# Nanobody substitutions against a Gelidibacter ABC transporter permease

Target, an ABC transporter permease from Gelidibacter (possibly a single domain): MKALEIPITDLDSIKKLIPHREPMIMVDSLLEFNDGEALVGFTILKDNIFLNNDEFSETGLIEHMAQAAALYIGFKNHTKEQSAKEGFIASIKKLNIQMLPKVDQVITTEVSIIHEIMHMSTVKLSTFSNGIEIANAQMNTVLKEDE

Starting nanobody (VHH): QVQLQESGGGLVQPGGSLRLSCAASGFTVEDYIMYWVRQAPEKGLEWVSTIIGDGDLKYYKDSVKGRFTVSRDNAKNTLYLQMNSLKPEDAAQYYCAKRPFFVGEDYDDYDGLAYRGQGTQVTVSS

Backbone model:
Amino acid sequence: MKALEIPITDLDSIKKLIPHREPMIMVDSLLEFNDGEALVGFTILKDNIFLNNDEFSETGLIEHMAQAAALYIGFKNHTKEQSAKEGFIASIKKLNIQMLPKVDQVITTEVSIIHEIMHMSTVKLSTFSNGIEIANAQMNTVLKEDE
Amino acid sequence: QVQLQESGGGLVQPGGSLRLSCAASGFTVEDYIMYWVRQAPEKGLEWVSTIIGDGDLKYYKDSVKGRFTVSRDNAKNTLYLQMNSLKPEDAAQYYCAKRPFFVGEDYDDYDGLAYRGQGTQVTVSS
């Protein structure tokens, strides 16, 4: 088996890093990864559950951003051979949506870890379409310990 | 443990109303993004509405906007879906769901919703 190498663009490999599955998976690639940051991609397909009349909804964008954070954590844990952990978003502090993307558009999200203490992280998320920022958010995440 | 229990479904005539309830235990609904989704027989899962606990942000599928209202009662840890002006195309099994975002090695048993109840049936017929 090949080691997972950045960029990861096959969905089966992405599914090894996060628990999300069809119809709820809203990420399809991990394009860049460094300690404390990542770039995550997603192509909005016609059958996406969060479309409203060919427009990707606010709910879809929020889910994509949350899953981009999860994908960062999933790849980091995978490189360290750590066991799976369940987590949740404890809060969404800042959410700004300037534009909703449409079906067939590709979006990318920059993930930045602002603060990390034990099982808690503050994550900044910036989503782009065609090089233009269309949304940003800050999320606090909490991971459950195993057992 | 996380548990979700939907109720309030039933048989209603076109144009009628129902209120669905989703009682939650094992977590505080206010802290999570919560969904209502539905599935008609032999159809795929359809997102219906979303409520986010940080300020009463609520989102709806266009086909139900103006007819359905999602809400919650934090004291009862319960999510609601008020459905008015029901149409035959609204007939489905309705689920509430708590979104996950966790990471790990093996998630083959997930159906994409992670945490949902058994659902409640809504039937619309004359």

The site spans target loops around P19, M24 and F50, a helical surface carrying T59, I62 and E63, and strand residues including G87, F88 and I92. The starting binder meets it with all three CDRs and part of the framework. All structures here are modeled, so every effect on binding is a prediction and not a measurement.

Numbering is sequential along each chain and follows no antibody scheme. Each variant is built on and compared with the parent, the best design up to that point.

## I33S + F101L

Binder I33, in CDR1, rests against target I92, and F101, in CDR3, lies on target G87, F88 and T141. The variant comes out level with the parent in the prediction and is not kept.

S33 has no lasting contact, and L101 retains only target F88. The lost packing seems dispensable in this parent, though the two effects cannot be separated.

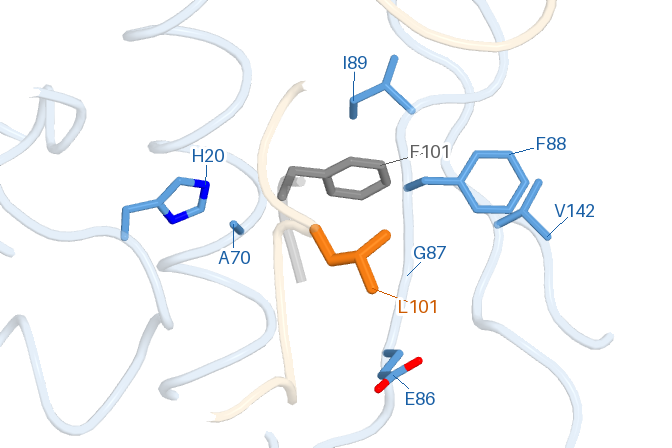
Binder F101L near target G87, F88 and I89, with the old side chain gray, the new one orange and target residues blue. These views use one predicted model apiece and draw its polar contacts as dashes; some don't hold up in repeat predictions, and the text doesn't count them.

## Y35K + G112E

Binder Y35, in CDR1, sits against target M24, F50 and T59 and hydrogen bonds to target E63. G112, in CDR3, grazes target R21, E22 and M24. The pair falls far behind in the prediction, and the parent stays.

The variant cannot be placed reliably on the target. Lysine probably makes a poor substitute for a ring among mostly nonpolar neighbors, and glutamate may crowd the loop or repel target E22.

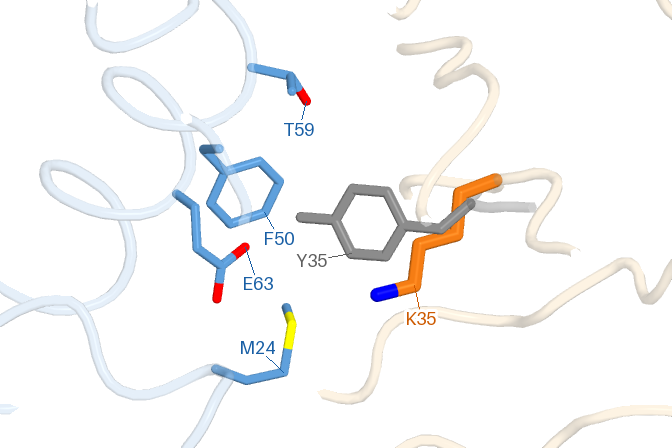
Binder Y35K with target M24, F50, T59 and E63.

## Y59L + V103I

In CDR2, Y59 leans on target E58 and I62. In CDR3, V103 contacts target I73 and G74 and shares a backbone hydrogen bond with target K85. The prediction puts this variant behind, so it is dropped.

Its modeled position is too uncertain to assign contacts. Leucine may cover the helix less well than tyrosine, or the larger isoleucine may fit awkwardly.

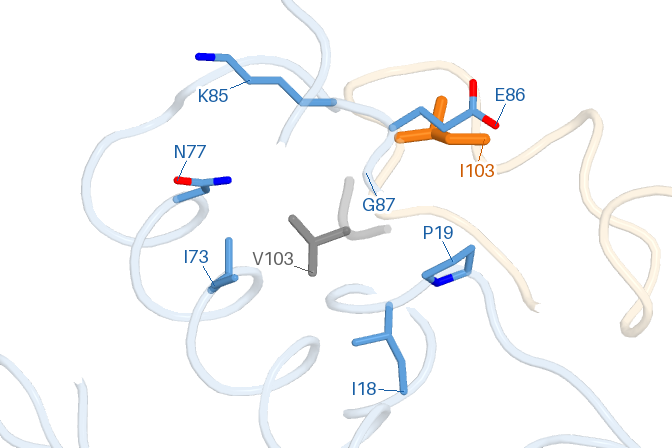
Binder V103I near target I73, N77 and K85, with the variant laid onto the parent's pose.

## D31W + V103Y

D31, in CDR1, only brushes target I89 and A90, while V103 holds CDR3 against target I73, G74 and K85. Predicted binding is about unchanged, and the parent is retained.

W31 reaches target F88, and Y103 meets target G74 and A84. The backbone bond to target K85 disappears, as does a hydrogen bond from binder D62 to target N53. The new packing may simply offset these losses.

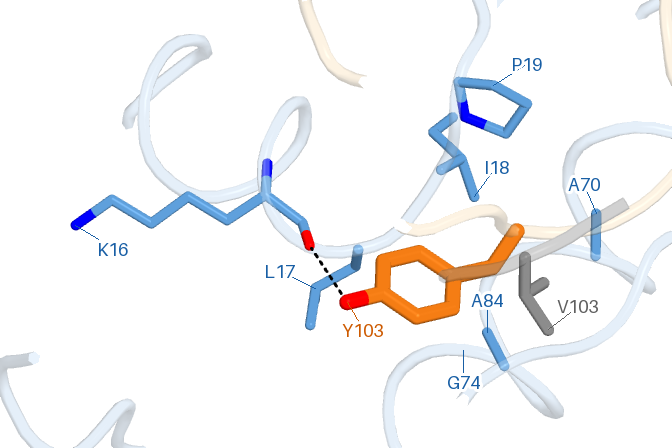
Binder V103Y with target P19, G74 and A84.

## F101Y + D111G

Both positions are in CDR3: F101 lies on target G87, F88 and T141, and D111 skims target E22 and P23. Neither ahead nor behind in the prediction, the variant is set aside.

Y101 keeps only target G87, and G111 lightly touches target H20, R21 and M24. Binder I33 and L45 lose their contacts with target I92 and P23, respectively, which suggests that those contacts contribute little.

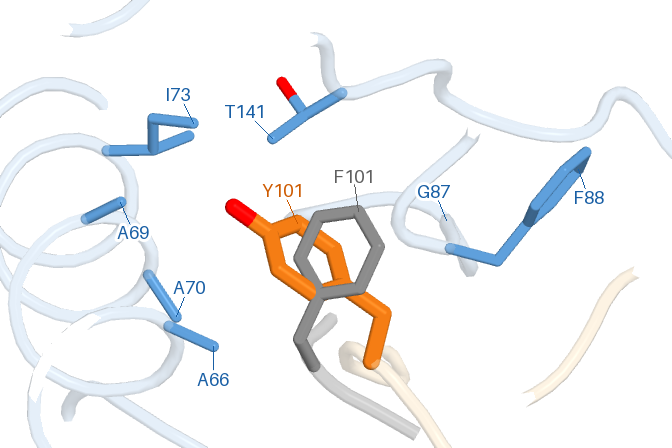
Binder F101Y with target A70, G87, F88 and T141.

## R99D + Y107P

In CDR3, R99 forms a salt bridge with target E63 and touches target A66, while Y107 covers target I18 and P19. The variant comes out ahead in the prediction and becomes the parent.

D99 now puts a negative charge near target E63, and P107 makes no stable contact. Binder Y32 gains a hydrogen bond to target E86 and binder P100 meets target P19, while binder I33 and L45 lose their packing. The local contacts do not explain the gain, since trading a salt bridge for like charges should be costly. One or both substitutions may reshape CDR3.

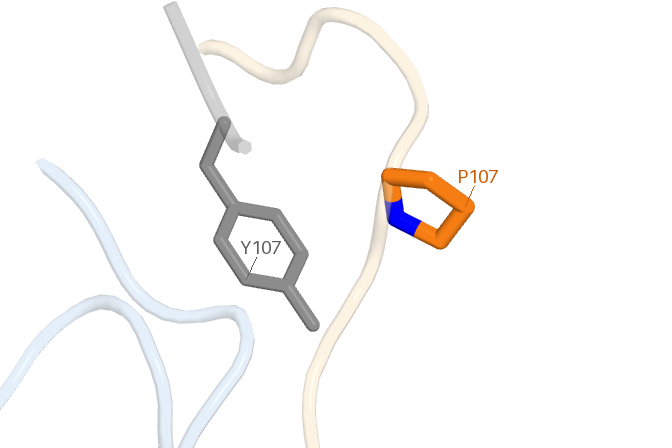
Binder Y107P, with the old binder laid onto the new pose and no target residue close enough to draw.

## T50R

T50, in CDR2, touches target T59 and hydrogen bonds to it. With arginine here, the design lands far behind in the prediction and is discarded.

No dependable binding arrangement emerges. Threonine offers a hydroxyl on a compact side chain, and a long, charged arginine probably lacks room against the helix.

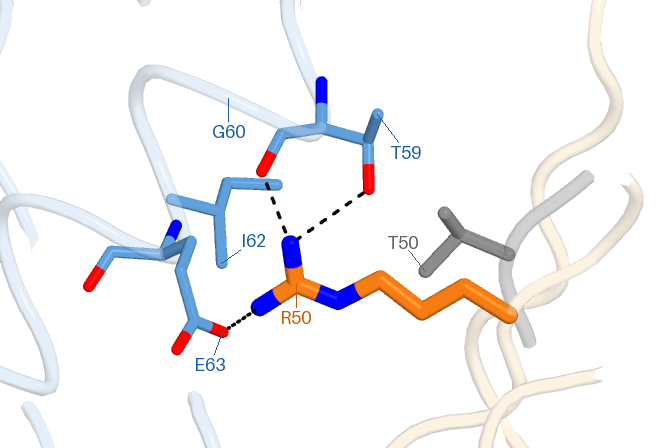
Binder T50R with target T59, G60, I62 and E63.

## Y35N

In this parent, Y35 of CDR1 contacts target M24 and F50 and hydrogen bonds to target E63. The substitution comes out behind in the prediction, so tyrosine stays.

N35 makes only glancing contact with target M24, F50 and T59, and the hydrogen bond is gone. Asparagine appears too short to fill the space or reach the carboxylate.

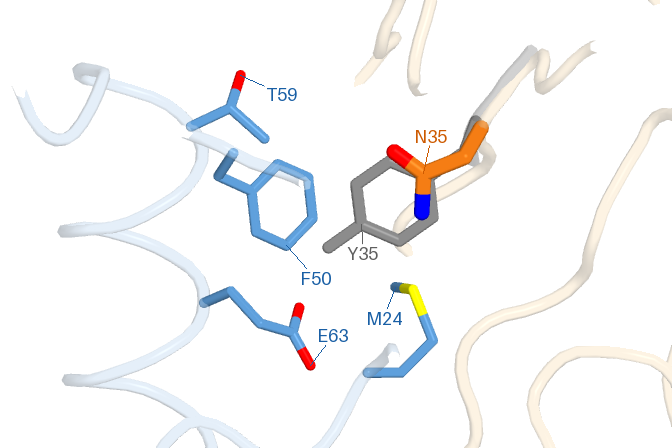
Binder Y35N with target M24, F50, T59 and E63.

## F102P

F102, in CDR3, rests on target P19 and E86. The variant trails the parent in the prediction and is not carried forward.

P102 still touches target P19 but exchanges target E86 for A70. Proline restricts the backbone and removes an amide hydrogen, which may matter more than losing the aromatic ring.

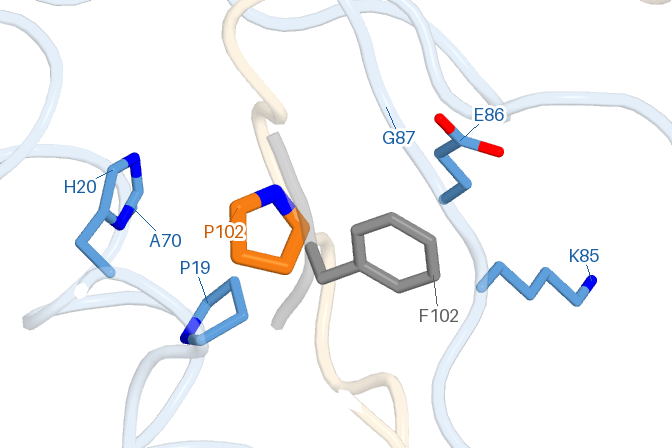
Binder F102P with target P19, A70 and E86.

## Y35R + D99Y

Y35, in CDR1, contacts target M24, F50 and E63, and D99, in CDR3, sits close to that same glutamate. In the prediction this pair finishes far behind, leaving the parent in place.

The model gives no trustworthy contacts. Although arginine could complement target E63, it probably cannot reproduce the fit of tyrosine. That agrees with the other substitutions at binder position 35, but the bulk of Y99 may also contribute.

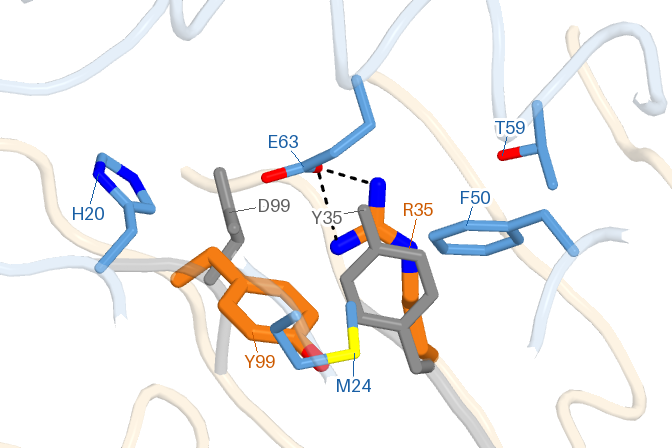
Binder Y35R + D99Y with target H20, M24, F50 and E63.

## Y110Q

Y110, in CDR3, lies against target P19. Glutamine moves the design ahead in the prediction, and this variant is the new parent.

Q110 only grazes target R21, so added contact does not account for the result. Removing a bulky ring may let CDR3 settle more easily around the target loop.

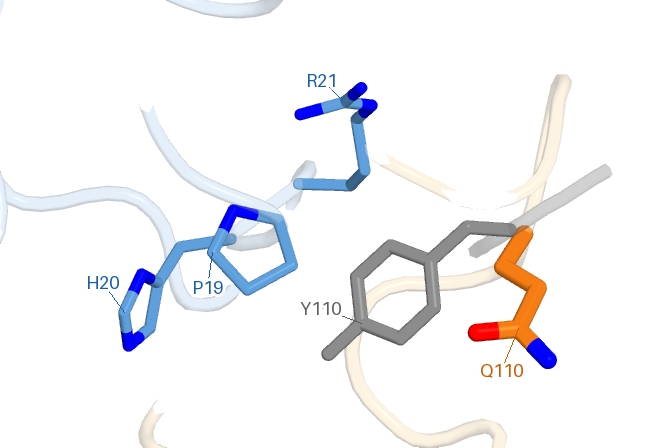
Binder Y110Q with target P19, H20 and R21.

## F102G + D111N

Within CDR3, F102 contacts target P19 and E86, and D111 lies at the fringe of target R21, E22 and P23. The variant comes out ahead in the prediction, and both substitutions are carried forward.

G102 lightly touches target I18 to H20, A70 and K85 to G87. N111 settles on target P19, while binder I33 gains target I89 and binder V103 gains target G74. Glycine may allow a loop shape that proline forbids, and asparagine removes a negative charge near target E22. Either could be responsible.

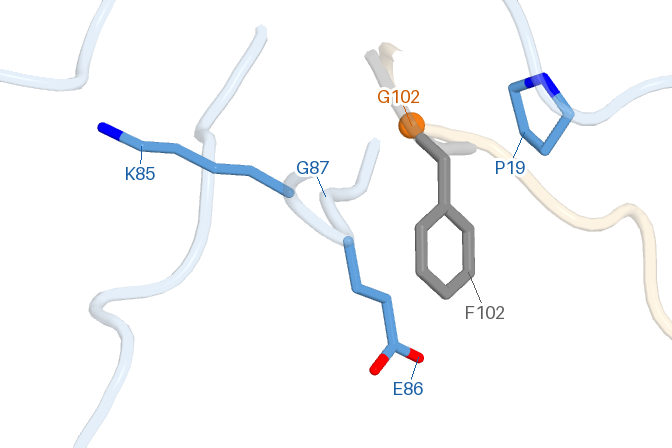
Binder F102G with target P19, K85, E86 and G87.

## F101Y + D106E

F101 of CDR3 now nestles among target A70, G87, F88, I89 and T141, with a backbone hydrogen bond to G87. D106, in the same binder loop, touches target P19. The prediction shows a rough tie, and the parent stands.

Both new residues preserve these contacts. The extra hydroxyl and the longer acidic side chain seem to be tolerated without adding anything.

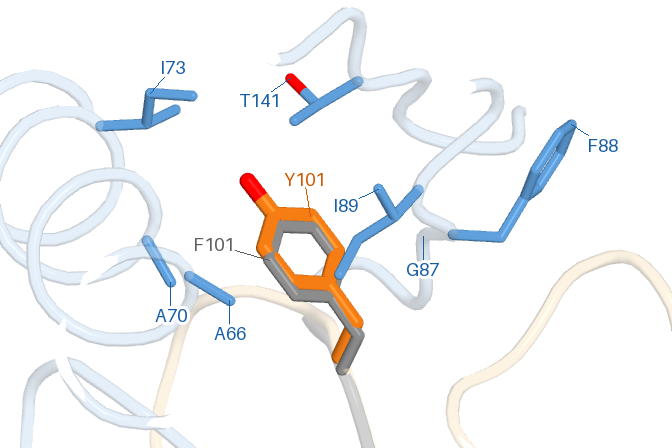
Binder F101Y with target A70, F88, I89 and T141.

## Y32L + P100R

Y32, in CDR1, lies on target F88 and hydrogen bonds to target E86, K144 and the G87 backbone. P100, in CDR3, touches target H20. This pair pulls ahead in the prediction and becomes the parent.

L32 lies along target I89, S91 and I92. R100 contacts target P19, and its backbone hydrogen bonds to target H20. New hydrogen bonds also join the binder's Y60 backbone, D62 and Y115 to target N52, N53 and E86, respectively, while binder D31 and I33 lose their strand contacts. Leucine plausibly suits the nonpolar strand surface, and replacing proline frees a backbone amide, but neither substitution is tested alone.

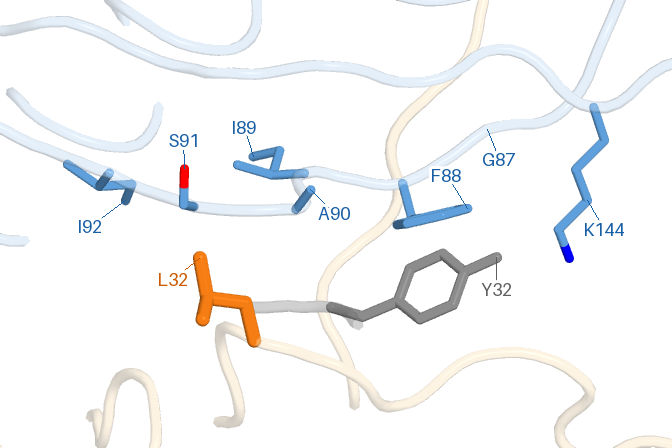
Binder Y32L with target F88, I89, S91 and I92.

## D99Q + G104L

In CDR3, D99 remains near the like charge of target E63, and G104 forms a backbone hydrogen bond with target L17. The variant comes out behind in the prediction and is not adopted.

Q99 hydrogen bonds to target E63, and binder L45 and F101 gain packing. However, L104 contacts target P19 in place of the bond to L17, and binder V103 loses target A70, I73 and L143. A side chain at 104 may unseat this part of CDR3 and outweigh the new bond, although Q99 could share the blame.

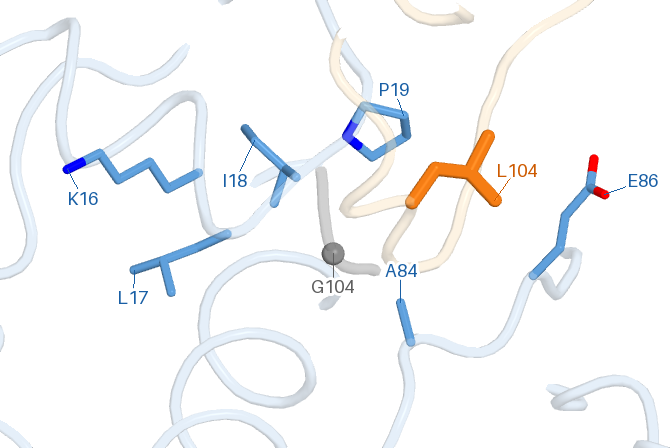
Binder G104L with target K16, L17, I18 and P19.

## I52V + Y59K

I52 and Y59, both in CDR2, rest against target I62, and Y59 also touches target E58. The prediction places the variant far behind, and the parent is kept.

K59 forms a salt bridge with target E58, and V52 shifts to target I92, so neither covers target I62. Binder L45 gains target P23, but the binder's Y60 backbone loses its bond to target N52. The salt bridge apparently cannot repay the lost nonpolar packing, a reading consistent with Y59L + V103I.

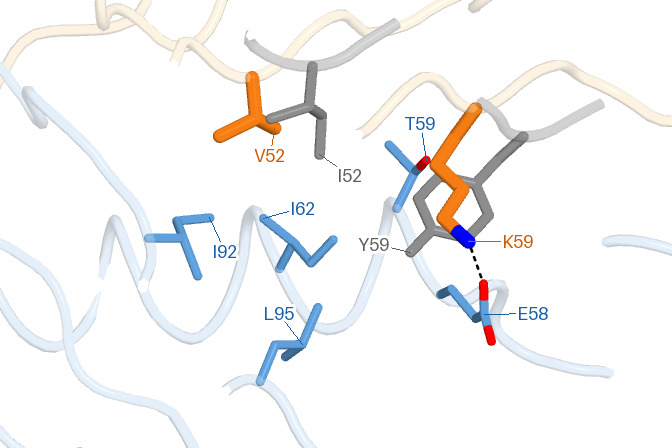
Binder I52V + Y59K with target E58, T59, I62 and I92.

## The resulting design

The best design is the parent established by Y32L + P100R. It carries Y32L + R99D + P100R + F102G + Y107P + Y110Q + D111N and comes out far ahead of the starting nanobody in the prediction, with a confidently modeled interface.

Its sequence: QVQLQESGGGLVQPGGSLRLSCAASGFTVEDLIMYWVRQAPEKGLEWVSTIIGDGDLKYYKDSVKGRFTVSRDNAKNTLYLQMNSLKPEDAAQYYCAKDRFGVGEDPDDQNGLAYRGQGTQVTVSS

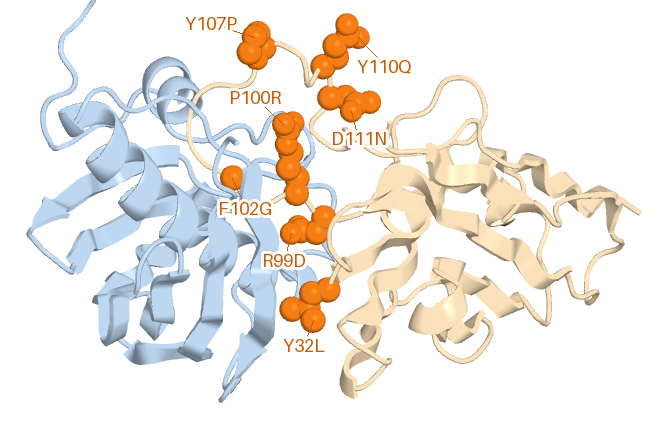
The whole final complex, with the target pale blue, the binder pale orange and side chains that differ from the start as orange spheres.

## What this target wants from a binder

At the center of the site, the predictions favor tyrosine at binder position 35, with its ring against target M24 and F50 and its hydroxyl reaching E63. They also favor compact threonine at binder 50, facing target T59. Binder I52 and Y59 give nonpolar cover to target I62, though the evidence for them comes from paired substitutions. Framework W47 and Y60 to D62 engage the target's I49 to N53 loop and are not varied.

In CDR3, the favored design makes backbone hydrogen bonds from R100, F101, V103, G104 and E105 to target H20, G87, K85, L17 and K16, respectively. Phenylalanine and tyrosine both appear to serve at binder 101, with valine at 103 and glycines on either side of it. Glutamine is preferred to tyrosine at binder 110. The other retained substitutions, including L32 on the target strand, are supported only as pairs.

The predictions argue against replacing binder Y35, putting arginine at 50 or proline at 102, and, less directly, adding bulk at 104 or uncovering target I62. Charge pairing alone is a poor guide here: the modeled interface seems to depend more on nonpolar fit and a well-seated CDR3 backbone than on salt bridges to target E58 or E63.